Design review: a minibinder for a Clostridium chromiireducens secretion protein domain

The binder covers a surface of β-strands and loops, bordered by helices, on the bacterial type II secretion system protein E domain-containing protein from Clostridium chromiireducens. The target sequence may represent a single domain of that protein. All structures and binding effects described here are computed, and none is measured.

Target sequence: MKEYKIEDVDLKIAKSLKREICEKYKIVPIGEDANSIIVLSIEDSQEANDYLKFIYNKNVSVVKIEESNYEHLKNIIFGEENRDLQDVIIFNAIDKKASDIHFEPQGNCIYVRYRINGSLVVVHKIDFNEYTSLVSRIKIKANMDITEKRRPQDGKIIVDYNDLKYDLRISSIPVVYGELLDF

Starting binder sequence: MTIKEIKEMFEKMNPEEQEKRLNEILEEFPNAGDKEHKYYMKLFAELSPFTSGGLILFIRPKKEGEEQ

In silico complex, binder last:
């Protein structure tokens, strides 16, 4: 029985299958090797496997996931709920009782980490376009300057979730990428 | 150590040393209390010349019932 990790998801592969197909079969491709495409699925479907073999011209390796995890991953991959992406990440953090949410550039993507019981855990991976949009939307909601990228800023957002109000403190901190910032 | 002294230390470091030290300070920041928050924000402002312009967002949920 295989398990998946968020940092193992290849976003290019995940976005290569149309949303409609992912929703029809309740699947998400997450990676590939020379002989196989690796697919997360809520349940086995021979129709889905046959379709994927045809599309990718590779064997299909299926890993089972729970529906709630599938829904979270689907929402992140397809971006059509981009203005709700911050809600997905924030509400999931509240559910997991995280004390912090970090958005950290790592190579060609952004890692989302939660601090749970004092330890940072990677829980999501998003691309730079999604990150840029998300940062701007959070800064606007927190009444921060979206054009200021070289100085630290503070802000605050109030969210309603499960009939409770959460007061979120937002801090934006400039960081060094090293060579990754040489676009 | 004062913020000025930390900045002077950064000026003497090579880029690899600067990145390592900045990451250490970034690891300290989430554990800082409200009293130390202003100190870190000022520190990051003074250290901005040593950054290459990336951005990290820290989002800290406030528990129900807590007051500012």
């Amino acid at each position: 029985m295989k398990e998946y990790k968020i940092e193992d998801v290849d976003l290019k592969i995940a976005k290569s299958l149309k949303r409609e197909i992912c929703e029809k079969y309740k699947i998400v491709p997450i990676g590939e090797d020379a002989n196989s495409i690796i697919v997360l699925s809520i349940e086995d479907s021979q129709e889905a496997n046959d379709y994927l073999k045809f599309i990718y011209n590779k064997n299909v390796s299926v890993v089972k996931i729970e529906e709630s995890n599938y829904e979270h991953l689907k929402n992140i991959i397809f971006g059509e709920e981009n203005r709700d992406l911050q809600d997905v990440i924030i509400f999931n953090a509240i559910d997991k009782k995280a004390s912090d949410i970090h958005f950290e550039p790592q190579g060609n993507c952004i890692y989302v980490r939660y601090r749970i019981n004092g330890s940072l855990v990677v829980v999501h991976k998003i691309d730079f376009n999604e990150y840029t949009s998300l940062v701007s939307r959070i800064k606007i909601k927190a009444n921060m300057d979206i054009t200021e990228k070289r100085r630290p800023q503070d802000g605050k957002i109030i969210v309603d979730y499960n009939d409770l109000k959460y007061d979120l403190r937002i801090s934006s901190i400039p960081v060094v990428y090293g060579e990754l910032l040489d676009f | 150590m004062t913020i000025k002294e930390i900045k002077e230390m950064f000026e003497k470091m090579n880029p690899e040393e600067q990145e390592k030290r900045l990451n250490e300070i970034l690891e300290e920041f989430p554990n800082a209390g409200d009293k130390e928050h202003k100190y870190y924000m000022k520190l990051f402002a003074e250290l901005s010349p040593f950054t290459s312009g990336g951005l990290i967002l820290f989002i800290r949920p406030k528990k129900e019932g807590e007051e500012q």

In the starting design, binder residues 55 to 62 form a strand that pairs with the target on both edges, with I101 and F103 on one side and the stretch from D167 to I173 on the other. The binder's second and third helices lie over the neighbouring surface, including target P152, D154, I173 and V175. Residues numbered up to 68 belong to the binder, and those above 90 to the target. Each variant is built on and compared with the baseline, the leading design at that point.

Variant 1. With P30Y, the modelled interface improves greatly. The proline, in the binder's second helix, touches target H102. Tyrosine keeps that contact and extends to E104, forming a hydrogen bond, while neighbouring N31 gains one to target R115. A ring with a polar tip probably suits this pairing of histidine and carboxylate, and removing proline may also free the local backbone. This variant becomes the baseline.

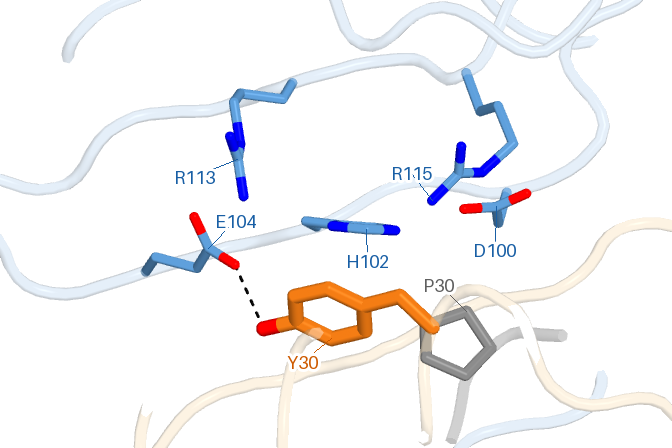
P30Y near target H102, E104 and R115, with the old side chain in gray, the new one in orange and target residues in blue. Each close-up shows one of several predicted models, with close polar atoms joined by dashes; the discussion ignores those that don't recur across predictions.

Variant 2. G54D is predicted to destabilize the complex strongly. The glycine, in the loop before the binder's strand, makes a backbone hydrogen bond with target V175. Aspartate instead forms a salt bridge with K139, touches K149 and bonds through the backbone to Y177. The V175 bond passes to binder G53, and L22 and L26 both lose V175. The loop appears to shift, at a cost the salt bridge does not repay, so G54 stays.

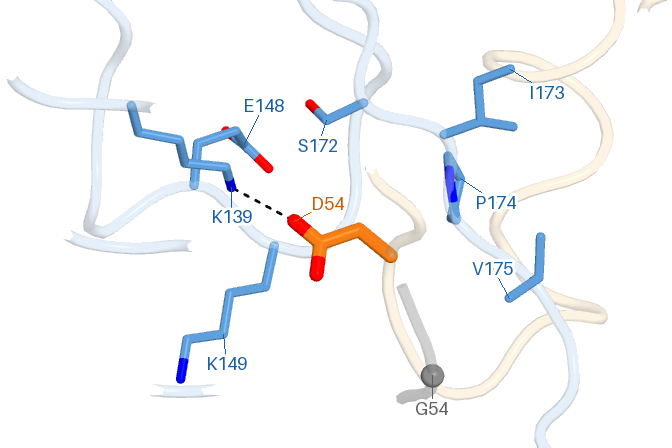
G54D with target K139, K149 and V175, the old binder superimposed on the new pose.

Variant 3. The modelled interface deteriorates sharply with K62Q. The lysine, at the end of the binder's strand, pairs with target D167 through the backbone, and the glutamine variant cannot be placed reliably on the target. A positive charge near D167 may help, but the contacts do not explain so large a loss, since glutamine could make the same backbone bond. The edit is dropped.

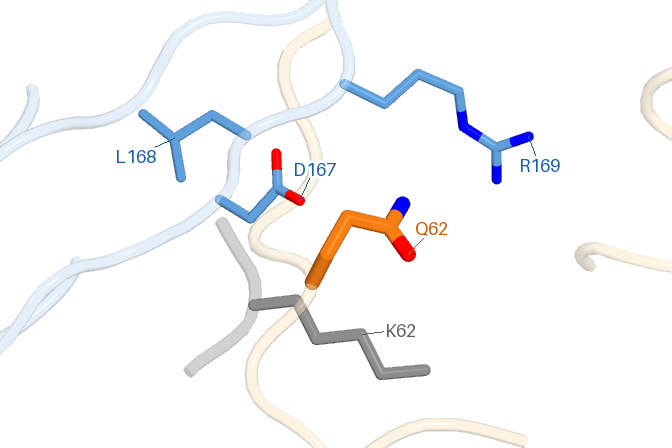
K62Q beside target D167, L168 and R169.

Variant 4. S48D is predicted to destabilize the complex severely. The serine, in the binder's third helix, hydrogen-bonds to the backbone of target R150. With aspartate, the binder's position becomes too uncertain to assign contacts. A larger, charged group may fit poorly this close to the target's main chain. The baseline keeps S48.

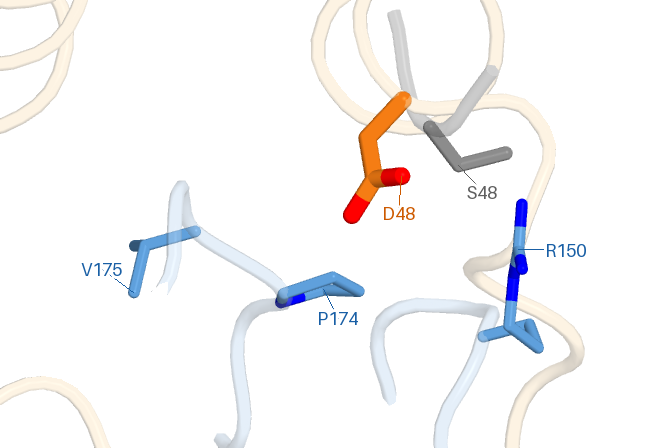
S48D near target R150, P174 and V175, the variant superimposed on the earlier design's pose.

Variant 5. L55Y brings a large deterioration of the modelled interface. At the start of the binder's strand, leucine rests against target S172, I173 and P174. Tyrosine preserves the backbone bond to Y131 but contacts V135 and K149 instead, and binder S52 loses its backbone bond with V175. The rigid ring may be too bulky here and disturb the preceding loop. It is not retained.

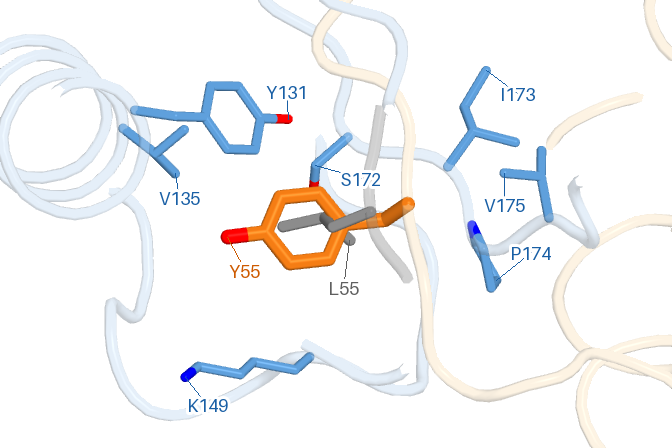
L55Y among target V135, K149, S172, I173 and P174.

Variant 6. L22Y is predicted to stabilize the complex. From the second helix, leucine reaches only target V175. Tyrosine spreads over P174, V175 and V176 and hydrogen-bonds to the P174 backbone. The ring plausibly covers this nonpolar stretch while its hydroxyl satisfies an exposed carbonyl. Binder S48 loses its bond to R150, so that bond seems dispensable in itself. The edit enters the baseline.

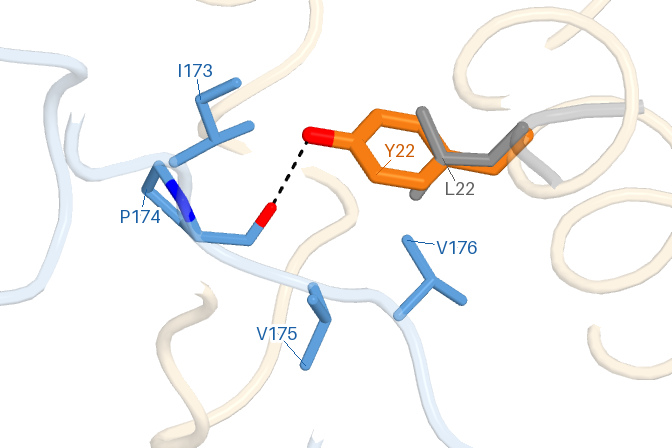
L22Y alongside target P174, V175 and V176.

Variant 7. With I56Q, the modelled interface deteriorates markedly. This strand isoleucine lies against target E104 and V175. Glutamine keeps the E104 contact and the backbone pairing with I173, but loses V175. Binder Y22 also loses contact with P174 and V175, and Y30 loses its bond to E104. The branched, nonpolar side chain probably supports a cluster that includes both tyrosines, and it stays.

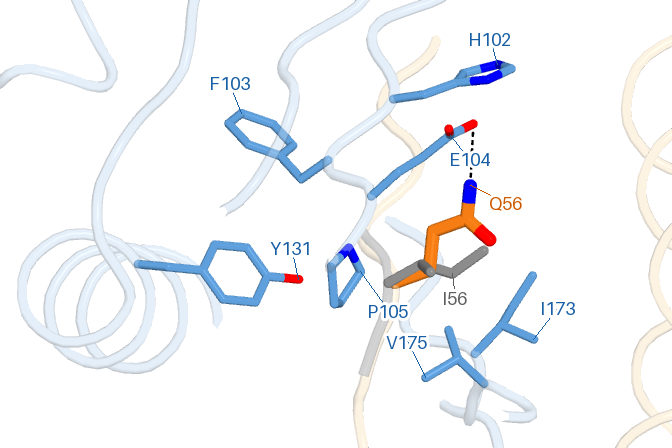
I56Q with target E104, I173 and V175.

Variant 8. Together, A45S/G54E/P61I improve the modelled interface. In the third helix, serine touches target P152 as alanine does. In the loop, glutamate preserves the V175 backbone bond that aspartate loses in variant 2, and adds a hydrogen bond to Y177. In the strand, proline only grazes the target, whereas isoleucine nestles against I101, Y166 and L168 and pairs with the S99 backbone. Isoleucine offers both nonpolar bulk and the backbone NH that proline lacks, but no variant separates the three effects. All three edits are carried forward.

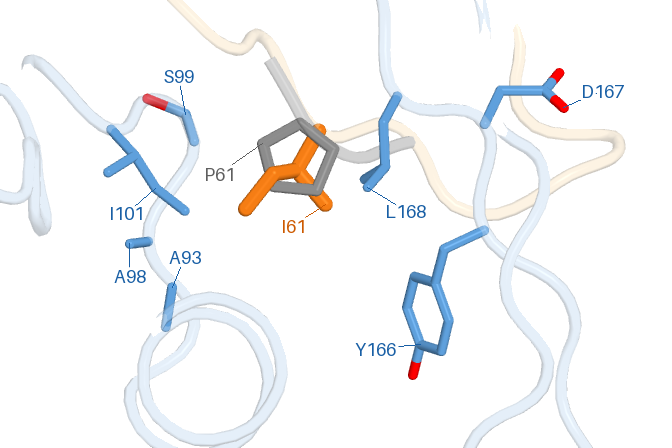
P61I among target S99, I101, Y166 and L168.

Variant 9. L57K/F58S/E64A is predicted to destabilize the complex greatly. In the baseline strand, L57 sits among target F103, Y131, V135 and I138, and F58 lies over D100, H102 and S171. E64, in the tail, contacts K165. The variant yields no trustworthy arrangement of the two chains. A charge in a nonpolar pocket and the loss of an aromatic ring are both plausible causes, though neither is isolated. None of the edits is kept.

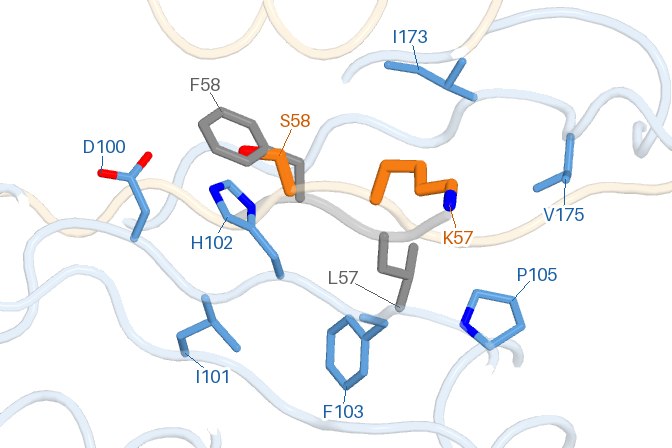
L57K/F58S near target D100, I101, H102 and F103.

Variant 10. The modelled interface deteriorates steeply under Y22R. Arginine retains target V176 but gives up V175 and the hydrogen bond to the P174 backbone, and binder P15 and E19 lose contact with G178. A flexible, charged chain seems a poor substitute for a ring on this nonpolar stretch. Y22 remains.

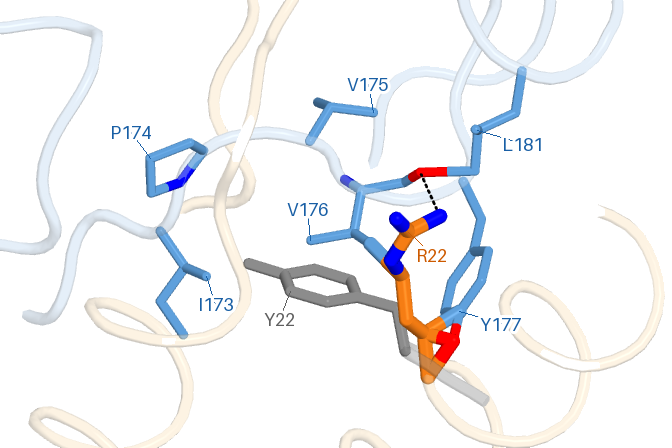
Y22R beside target P174, V175 and V176.

Variant 11. For L57G, the prediction is a strongly destabilized complex. Glycine loses all of the leucine's contacts with target F103, Y131, V135, I138 and S172, and its backbone pairs with S171 instead of F103. An emptied pocket and a looser strand are the likely causes. This fits variant 9, where L57 is also replaced. The leucine stays.

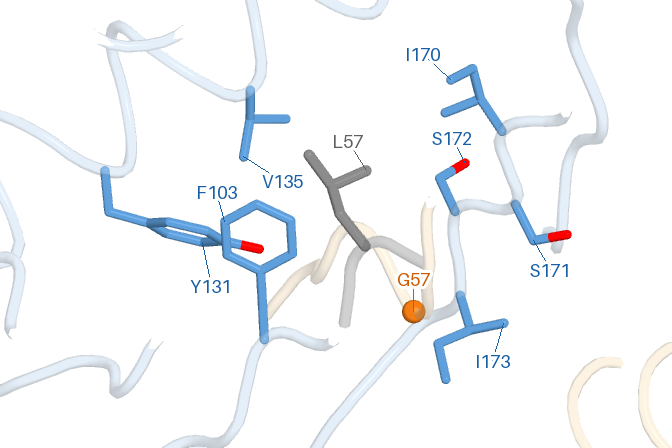
L57G with target F103, Y131, V135, S171 and S172.

Variant 12. F29I causes a major deterioration of the modelled interface. Both side chains touch target I173 from the second helix, while binder H37 trades a contact with D154 for a hydrogen bond to S171. These small shifts do not explain the size of the loss. The flat ring may fill the space better, or β-branched isoleucine may suit the helix less well. The baseline is unchanged.

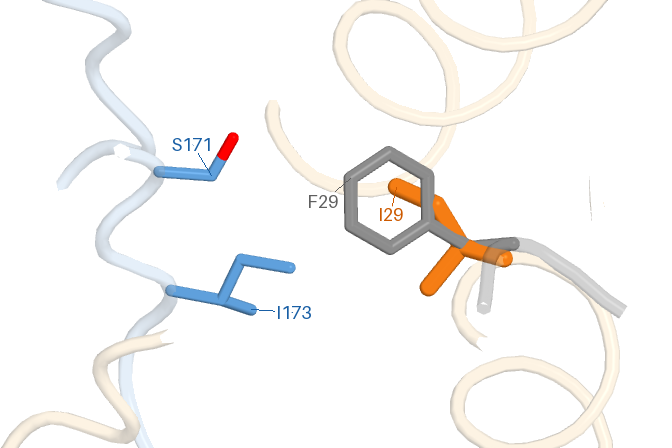
F29I next to target S171 and I173.

Variant 13. M41Q is predicted to destabilize the complex. From the third helix, methionine lies along target P152, Q153 and D154. Glutamine hydrogen-bonds to D154 but leaves the other residues. Nonpolar coverage appears to be worth more here than the new polar bond, and M41 is retained.

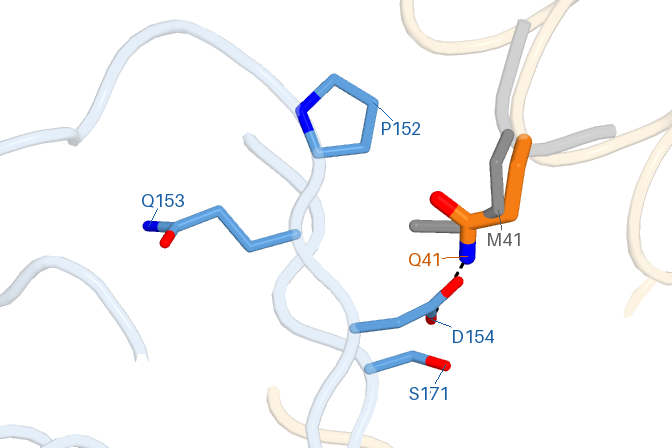
M41Q by target P152, Q153 and D154.

Variant 14. L55Q improves the modelled interface. In the current baseline, leucine touches target K149 and P174. Glutamine gives these up, keeps the backbone bond to Y131 and adds a hydrogen bond to K139. Unlike the tyrosine of variant 5, a slender amide can probably reach the lysine without crowding the site. This variant is the new baseline.

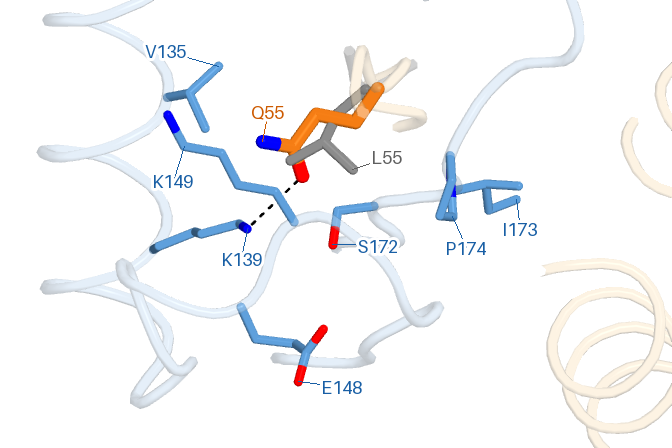
L55Q with target K139, K149 and P174.

Variant 15. E64G leaves the modelled interface essentially unchanged. Glycine loses the glutamate's side-chain contact with target K165 but keeps the backbone hydrogen bond to it, suggesting that this tail side chain contributes little. With no gain, the baseline keeps E64.

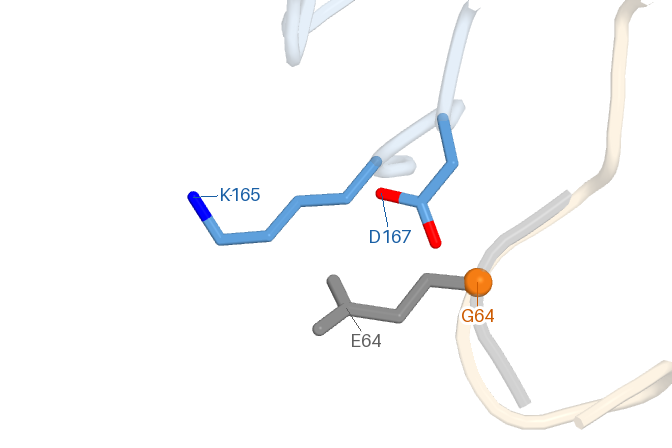
E64G near target K165 and D167.

Variant 16. With F44Y, the modelled interface deteriorates. Either ring, projecting from the third helix, contacts target P152 and I173, so the contacts alone do not account for the difference. The added hydroxyl gains no hydrogen bond to the target and may be unfavorable in these nonpolar surroundings. F44 stays.

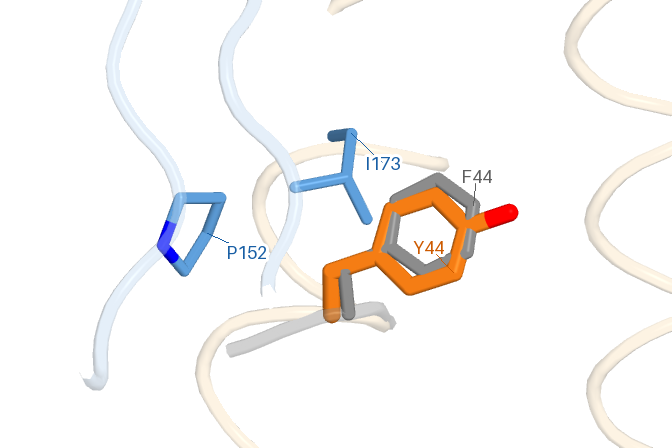
F44Y against target P152 and I173.

The best design overall is variant 14, carrying L22Y/P30Y/A45S/G54E/L55Q/P61I. Its complex is modelled with confidence and is predicted to be much more stable than that of the starting design.

Final binder sequence: MTIKEIKEMFEKMNPEEQEKRYNEILEEFYNAGDKEHKYYMKLFSELSPFTSGEQILFIRIKKEGEEQ

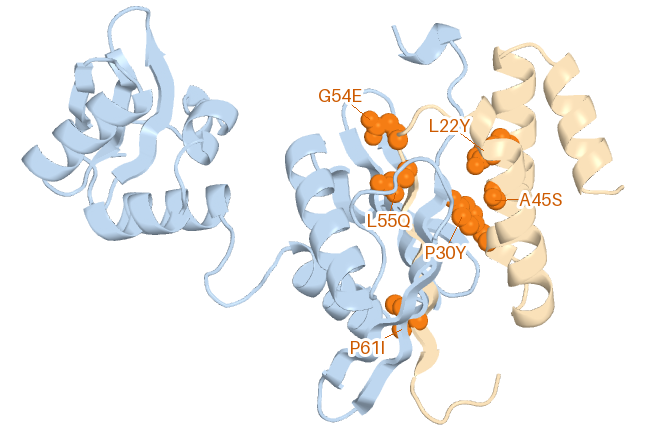
The whole final complex, with the target in pale blue, the binder in pale orange and side chains that differ from the start as orange spheres.

For this target, the predictions favor a binder strand that pairs along both edges and carries nonpolar side chains in its middle: I56 against target V175, and L57 in the pocket formed by F103, V135 and I138. Glutamine at 55, facing K139, and lysine at 62 are preferred at its ends. I61 and E54 fit well, although their support comes only from a combined edit with A45S. From the helices, the predictions favor tyrosines where the hydroxyl has a partner, at 22 for the P174 backbone and at 30 for E104. They favor nonpolar F29, M41 and F44 over the patch around target P152 and I173.

The models argue against glutamine at 41, 56 or 62, arginine at 22, isoleucine at 29, tyrosine at 44 or 55, glycine at 57, and aspartate at 48 or 54. Across these variants, a new polar contact tends to help when the surrounding packing and backbone pairing survive.